Shaping a minibinder against a GmrSD C-terminal domain protein

How do you grip a surface where a strand's backbone needs hydrogen-bond partners, while the neighbouring helices mix small nonpolar side chains with charged ones? That is the problem at this site on an Actinomycetes protein containing a GmrSD restriction endonuclease C-terminal domain. All structures and binding effects described here are inferred by computation, not observed.

The target sequence: MIWADPSCDTRKKVILSETKLAPETGARCALSGGRWFSEYDQVWVTAASSLDFDVDHMVPLAEAWDSGASAWTAARREAYANDQGTPTSLIAVSGSSNRSKSDKDPADWLPVDAFRCEYATAWVATKLRWQLPADPAERDALTHLAEVCPNATVTYEQVPQ

The starting binder: MARKIDFVFLLLLVMSGLGIDEEVLEHFEENKEEYEEYLRIREDAEGRSPREVFEERKRVVERMVEKYRRRRR

Backbone model:
């Protein structure tokens, strides 16, 4: 029902899918209560304020644009923005960690140590899934992460062009 | 179909300068002899530092890439 509800946009659907304690859903998919765990900074969040809680594209829209999405159809860019087909695209995190990350790539920003391997593999999975290249600085940062993530795997399914 | 690949192996392919598209990834995963050699390095990590394991993995992947390029010329 929630997934078929037109009043529940992608942001709210991600929030509902990542909850650790389910919120109540009211009219027009209004959410109240609930608890989330922000992996970027390893803090618990209550849904008291939308300013303290964001849904982030792990590989930012601006990064995708700069890497080649500027040449895609509008439909493909929209599909990227709303990608709920994988856990590696969208993540609900604290507002403070999301503001710190901004549009940066792994060369310029990383989450706390506990999430770095998952973040690095999600970044790579997203770029493979959507056929987006990585620049040299980005590749260097990911390679350094690979040295400390010896047992990590990258899982992805390509989106056809 | 979802693909699952070792993170270190993938990054070593990228760092070697080989483009990674579906054909390249499929080749190395299906060429089990070479990939098994890579995986044995991981299993032989006991008594070695993580850096030593990474450097040996790097050498193996570089040889695999060189062999792949010779076959494709």
């Amino acid at each position: 029902m929630i997934w078929a509800d037109p009043s529940c946009d992608t942001r709210k659907k991600v929030i509902l899918s990542e909850t650790k304690l389910a919120p109540e859903t009211g009219a027009r998919c209004a959410l109240s209560g609930g608890r989330w765990f922000s992996e970027y900074d390893q803090v618990w969040v209550t849904a008291a304020s939308s300013l303290d809680f964001d849904v982030d594209h792990m590989v930012p829209l601006a990064e995708a644009w700069d890497s080649g999405a500027s040449a895609w159809t509008a439909a493909r860019r929209e599909a990227y923005a709303n990608d709920q087909g994988t856990p590696t695209s969208l993540i609900a995190v604290s507002g403070s960690s999301n503001r710190s990350k901004s549009d940066k790539d792994p060369a310029d920003w990383l989450p706390v140590d506990a999430f770095r391997c998952e973040y690095a593999t999600a970044w790579v999975a997203t770029k493979l899934r959507w056929q987006l290249p990585a620049d040299p600085a980005e590749r260097d940062a990911l390679t350094h992460l690979a040295e400390v993530c010896p047992n990590a795997t990258v899982t992805y399914e390509q989106v056809p062009q | 179909m979802a693909r699952k690949i070792d993170f270190v192996f993938l990054l070593l392919l990228v760092m070697s300068g080989l483009g990674i598209d579906e054909e390249v990834l499929e080749h190395f995963e299906e060429n089990k002899e070479e990939y098994e050699e890579y995986l044995r390095i991981r299993e032989d990590a006991e008594g070695r530092s993580p850096r030593e394991v990474f450097e040996e993995r790097k050498r193996v992947v570089e040889r695999m890439v060189e062999k792949y390029r010779r076959r494709r010329r």

Residues numbered above 100 below belong to the target, and the rest to the 73-residue binder. Each variant is built on the best design so far, called the reference, and compared with it.

Ile5→Tyr/Phe7→Val/Glu22→His comes out behind in the prediction. Phe7, on the binder's first helix, lies among the target's Ala120, Thr121, Ala146, Cys149, Ala152 and Val154. Valine picks up Thr153 but no longer reaches Ala120 or Ala146, and Leu11 loses Thr143. Tyr5 adds packing against Tyr156, and His22 hydrogen-bonds to Tyr156 and Gln158. An underfilled pocket may outweigh these additions, although the three effects cannot be separated.

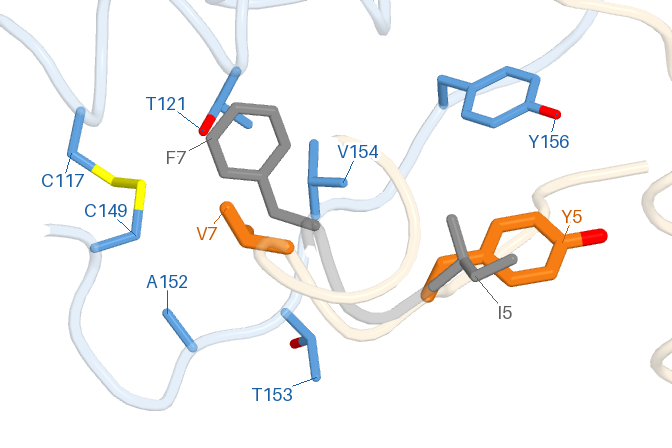
Phe7→Val and Ile5→Tyr, with old side chains in gray, new ones in orange, and target residues including Thr121, Val154 and Tyr156 in blue. Only one of the repeated predictions is pictured each time, with dashes for its possible hydrogen bonds; a bond that most other predictions lack is treated as absent in the text.

Asp6→Leu is a large predicted loss. This aspartate on the binder's strand only grazes the target's Pro150 and Ala152, yet with leucine the binder cannot be placed reliably. Such light contacts do not explain the result. Aspartate often caps the start of a helix, so it may position the one beginning at Phe7, which leucine could not do in the same way.

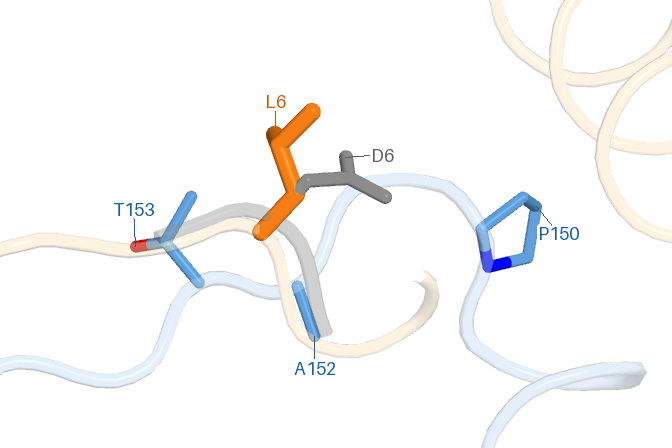
Asp6→Leu beside the target's Pro150, Ala152 and Thr153.

Leu11→Val/Arg42→Met is predicted to be helpful and becomes the reference. Val11, on the first helix, keeps leucine's contacts with Leu142, Thr143 and Ala146, while Phe7 now also reaches Val124 and Leu145. On the third helix, Met42 rests against Pro150, which arginine hardly met. The smaller valine may let the helix settle closer, and methionine suits proline's nonpolar ring, but neither replacement is tested alone.

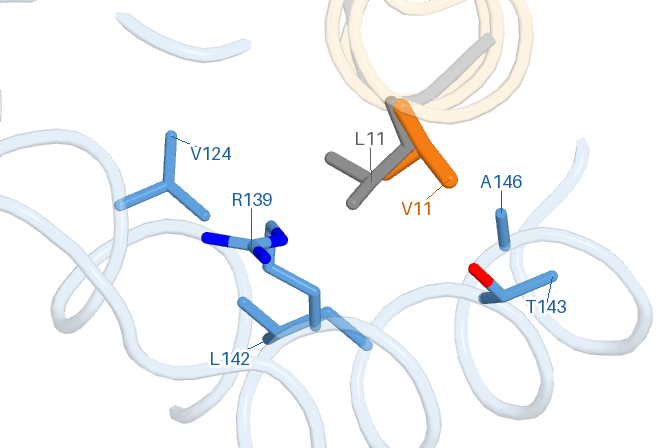
Leu11→Val with the target's Val124, Arg139, Leu142, Thr143 and Ala146.

Val24→Phe/His27→Asp/Arg57→Gln is far inferior by the score. Positions 24 and 27, on the second helix, have no lasting contact with the target before or after. Arg57, on the fourth, hydrogen-bonds to the backbone of Pro150, and the shorter glutamine does not. That missing bond is a plausible cause, though the other replacements could disturb the binder's own fold.

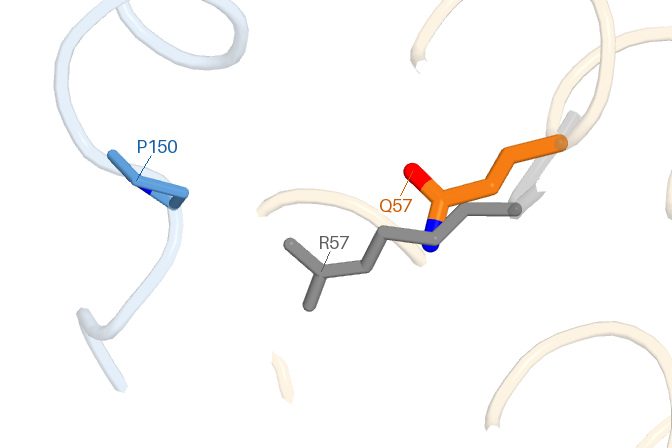
Arg57→Gln and the target's Pro150.

Val8→Ile/Leu25→Phe also falls far behind in the prediction. Ile8 meets Ala146 and Pro150 from the first helix, as valine did, and position 25 trades a faint touch on Tyr156 for packing against Leu128. Meanwhile, hydrogen bonds from Arg3 to Tyr156 and from Arg57 to Pro150 disappear, suggesting that the added bulk shifts the binder.

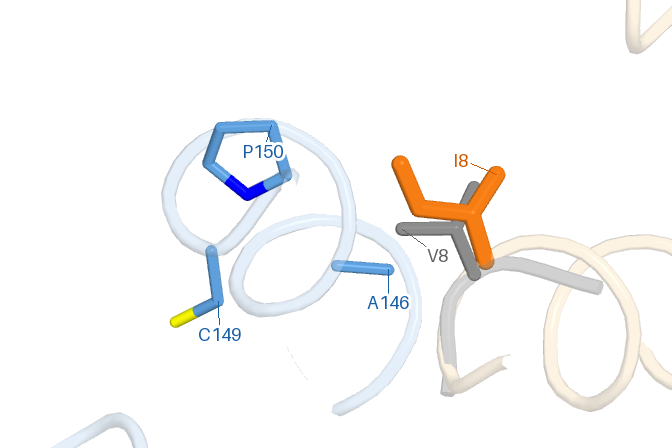
Val8→Ile near the target's Ala146, Cys149 and Pro150.

Ile5→Trp brings a predicted gain and is carried forward. Both residues make the same backbone hydrogen bond from the binder's strand to Val154. Elsewhere, Arg3 loses a hydrogen bond to Tyr156 and Glu22 loses contact with Gln158, so the contacts leave the improvement unexplained.

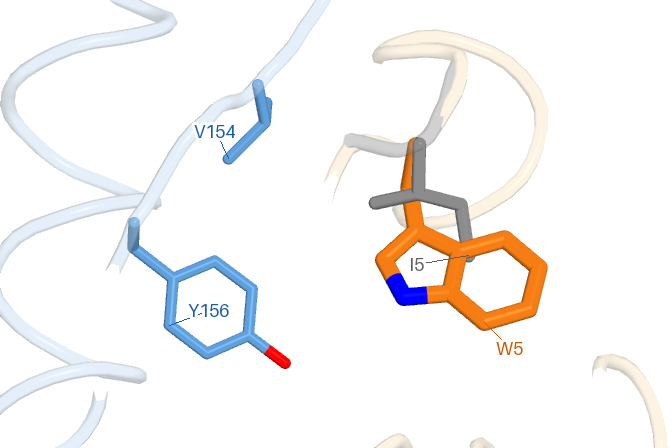
Ile5→Trp alongside the target's Val154 and Tyr156.

Trp5→Val/Lys32→Arg is predicted to be harmful. The backbone bond to Val154 survives, and position 32, on the third helix, makes no steady target contact with either side chain. Since tryptophan outperforms the similarly branched isoleucine, its removal is the likelier cause.

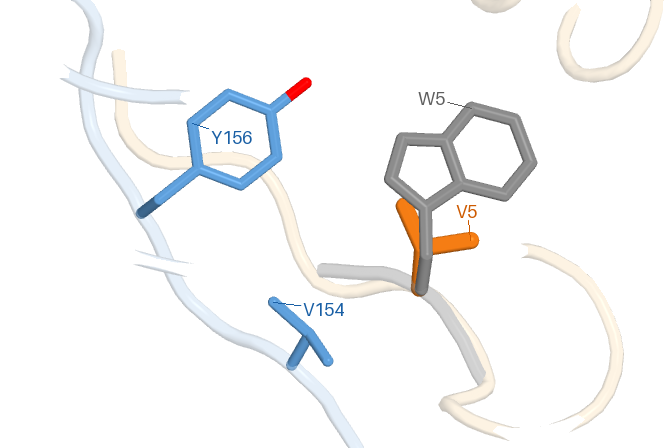
Trp5→Val with the target's Val154 and Tyr156.

Lys4→Arg leaves the prediction essentially level, and the reference keeps lysine. Either residue lies against Thr153 from the binder's strand, as one might expect of two long, positively charged side chains. Glu22 regains its contact with Gln158, to no evident benefit.

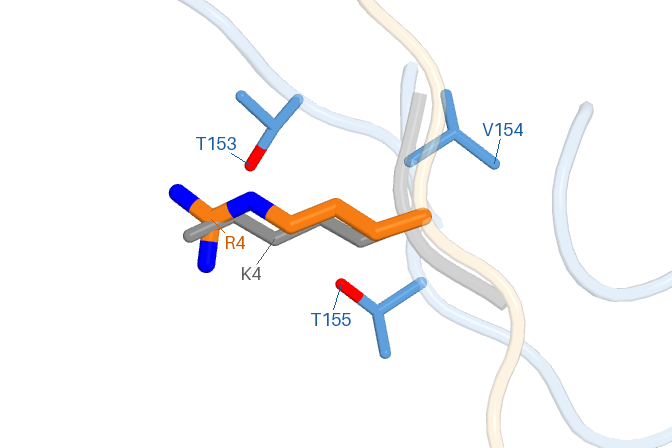
Lys4→Arg opposite the target's Thr153, Val154 and Thr155.

With Pro50→Phe, the design is inferior by the score. Proline has no stable target contact here, whereas phenylalanine reaches Pro150. Trp5 also gains Tyr156, but Phe54 loses Ala146. Proline may help set the shape of the fourth helix, which carries both positions 50 and 54, and that could matter more than the added packing.

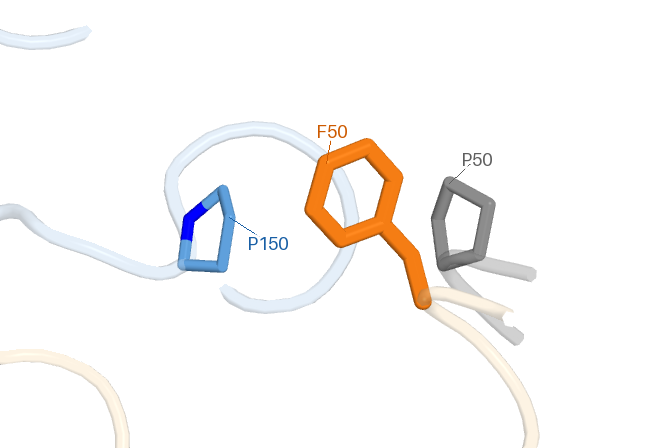
The binder's Pro50→Phe and the target's Pro150.

Met15→Lys is predicted to be harmless but no better, and is not adopted here. Methionine, on the first helix, sits against Thr143, while lysine only brushes it. That packing therefore seems to contribute little.

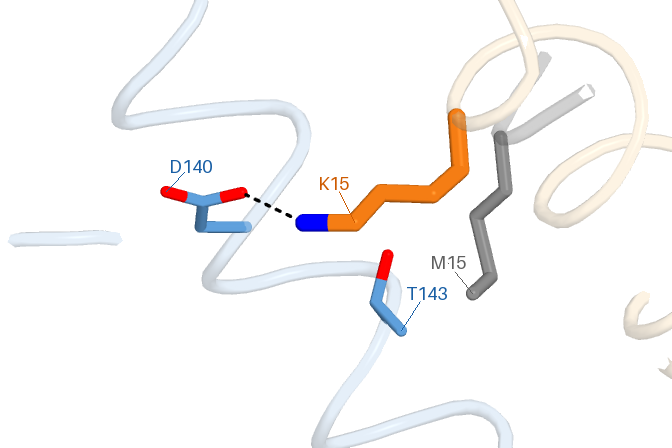
Met15→Lys near the target's Asp140 and Thr143.

Trp5→Lys is a predicted loss. The backbone bond to Val154 again persists, while Glu22 gains a hydrogen bond to Tyr156 and Phe54 gains contact with Thr143. This single replacement confirms the computed preference for tryptophan. The contacts do not say why, though the large ring might steady the binder's own structure.

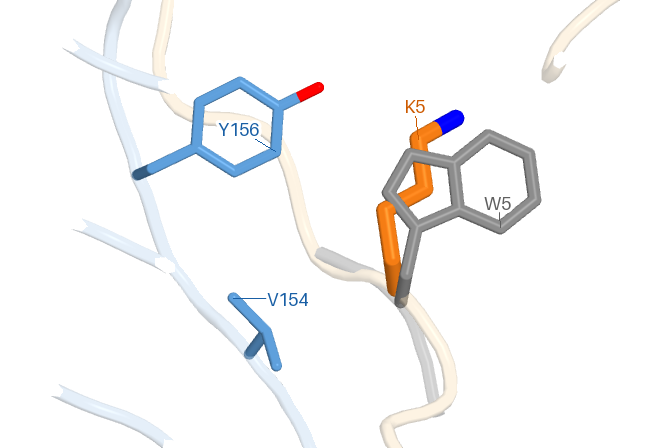
Trp5→Lys beside the target's Val154 and Tyr156.

Phe7→Tyr/Arg57→Met comes out far behind in the prediction. Tyr7 hydrogen-bonds to the backbone of Leu142 but gives up phenylalanine's contacts with Leu145 and Cys149. Met57 cannot make arginine's bond to Pro150, and Phe54 loses Ala146 and Glu147. Burying a hydroxyl in a mostly nonpolar pocket and removing a polar anchor could each be costly, and their shares are unknown.

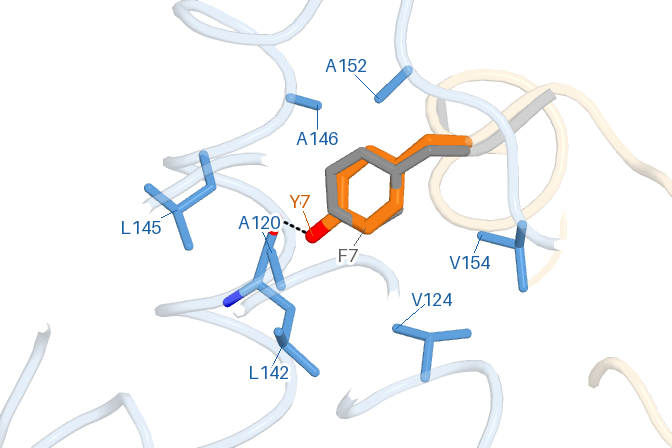
Phe7→Tyr among target residues including Val124, Leu142, Leu145 and Val154.

Lys4→Gln makes no appreciable difference by the score, so the reference stands. Glutamine keeps the contact with Thr153 and adds a hydrogen bond to Thr155. A surface hydrogen bond often just replaces one to water, which may be the case here.

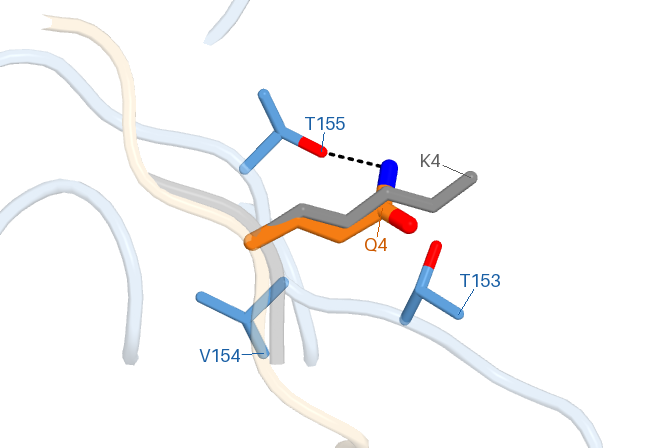
Lys4→Gln with the target's Thr153, Val154 and Thr155.

Ala2→Asn/Val8→Ile is predicted to be harmful. In the binder's opening loop, position 2 still only skims Tyr156 and Glu157, and now Thr155 too. Ile8 retains Ala146 and Pro150, but Phe54 loses Ala146. Both variants containing Ile8 shed contacts elsewhere, which suggests crowding, although neither isolates it.

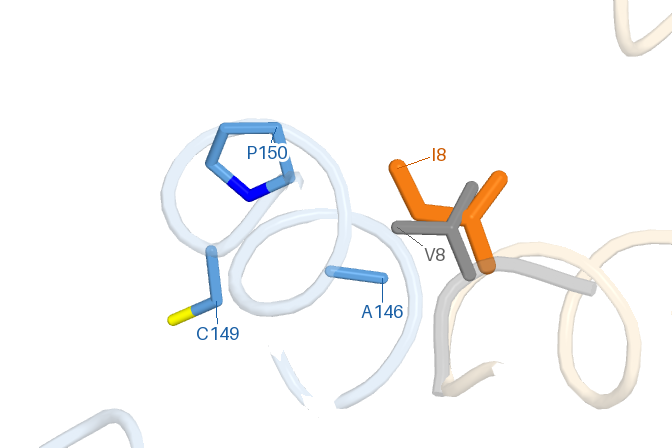
Val8→Ile shown with the target's Ala146, Cys149 and Pro150.

Lys4→Arg/Val14→Met/Met15→Lys comes out ahead in the prediction, and all three replacements enter the reference. Arg4 keeps Thr153, and Met14, on the first helix, lies against Arg139 as valine did. Lys15 exchanges methionine's packing on Thr143 for a salt bridge with Asp140. Arg4 and Lys15 are each neutral alone, so Met14 may contribute directly or help the charge pair form, but the gain can be assigned only to the combination.

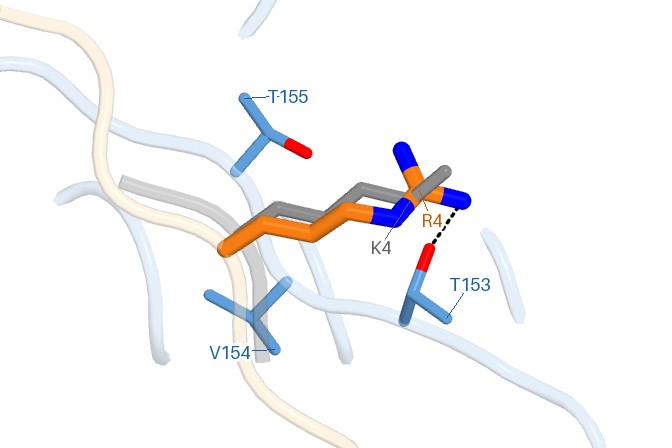
Lys4→Arg alongside the target's Thr153, Val154 and Thr155.

Arg3→Ala/Asp6→Leu is a large predicted loss. In the reference, Arg3 pairs its backbone with Tyr156 and lies against that residue, while the variant has no dependable modelled placement. Leu6 alone already has this effect, so the cost of removing Arg3 cannot be judged.

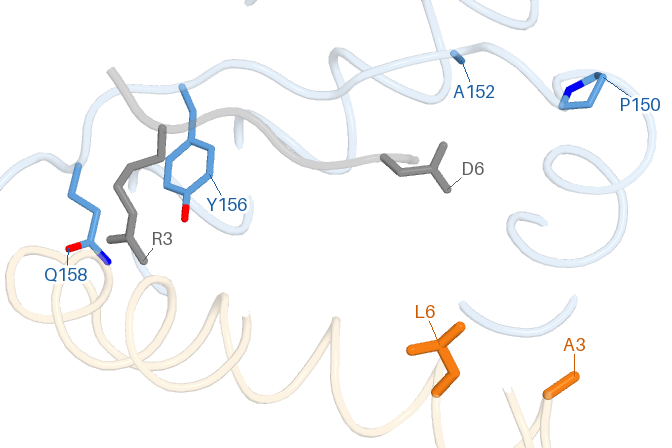
Arg3→Ala/Asp6→Leu laid onto the reference's pose, with the target's Pro150, Ala152, Tyr156 and Gln158.

The best design overall carries Lys4→Arg/Ile5→Trp/Leu11→Val/Val14→Met/Met15→Lys/Arg42→Met. It is far superior to the start by the score, and its interface is predicted with confidence.

Its sequence: MARRWDFVFLVLLMKSGLGIDEEVLEHFEENKEEYEEYLRIMEDAEGRSPREVFEERKRVVERMVEKYRRRRR

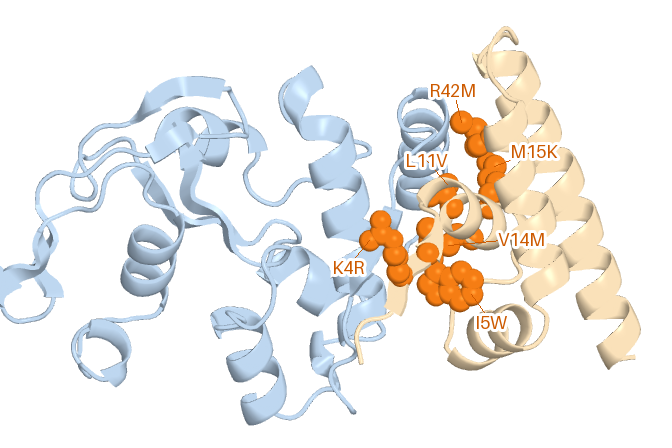
The final complex, with the target in pale blue, the binder in pale orange, and side chains that differ from the start as orange spheres.

The predictions favor a binder that pairs a short strand with the target's, through backbone bonds from positions 3 and 5 to Tyr156 and Val154, and continues into a helix bonded at position 7 to Ala152. Position 4 accepts lysine, arginine or glutamine, tryptophan is the best residue tried at 5, and aspartate is worth keeping at 6. Phenylalanine at 7 fills the pocket between the target's helices and strand, supported by compact valines at 8 and 11 and by the nonpolar Leu10 and Ile20.

Around that core, the favored design places Met14 against Arg139, Met42 against Pro150 and Phe54 against Ala146 and Glu147. Long basic side chains supply the polar links: Lys15 to Asp140, Arg51 to Glu147, and Arg57 to the Pro150 backbone. The predictions argue directly against lysine at 5, leucine at 6 and phenylalanine at 50. Less certainly, since the evidence comes from combined replacements, they discourage shrinking Phe7 or giving it a hydroxyl, enlarging Val8, and giving up Arg57.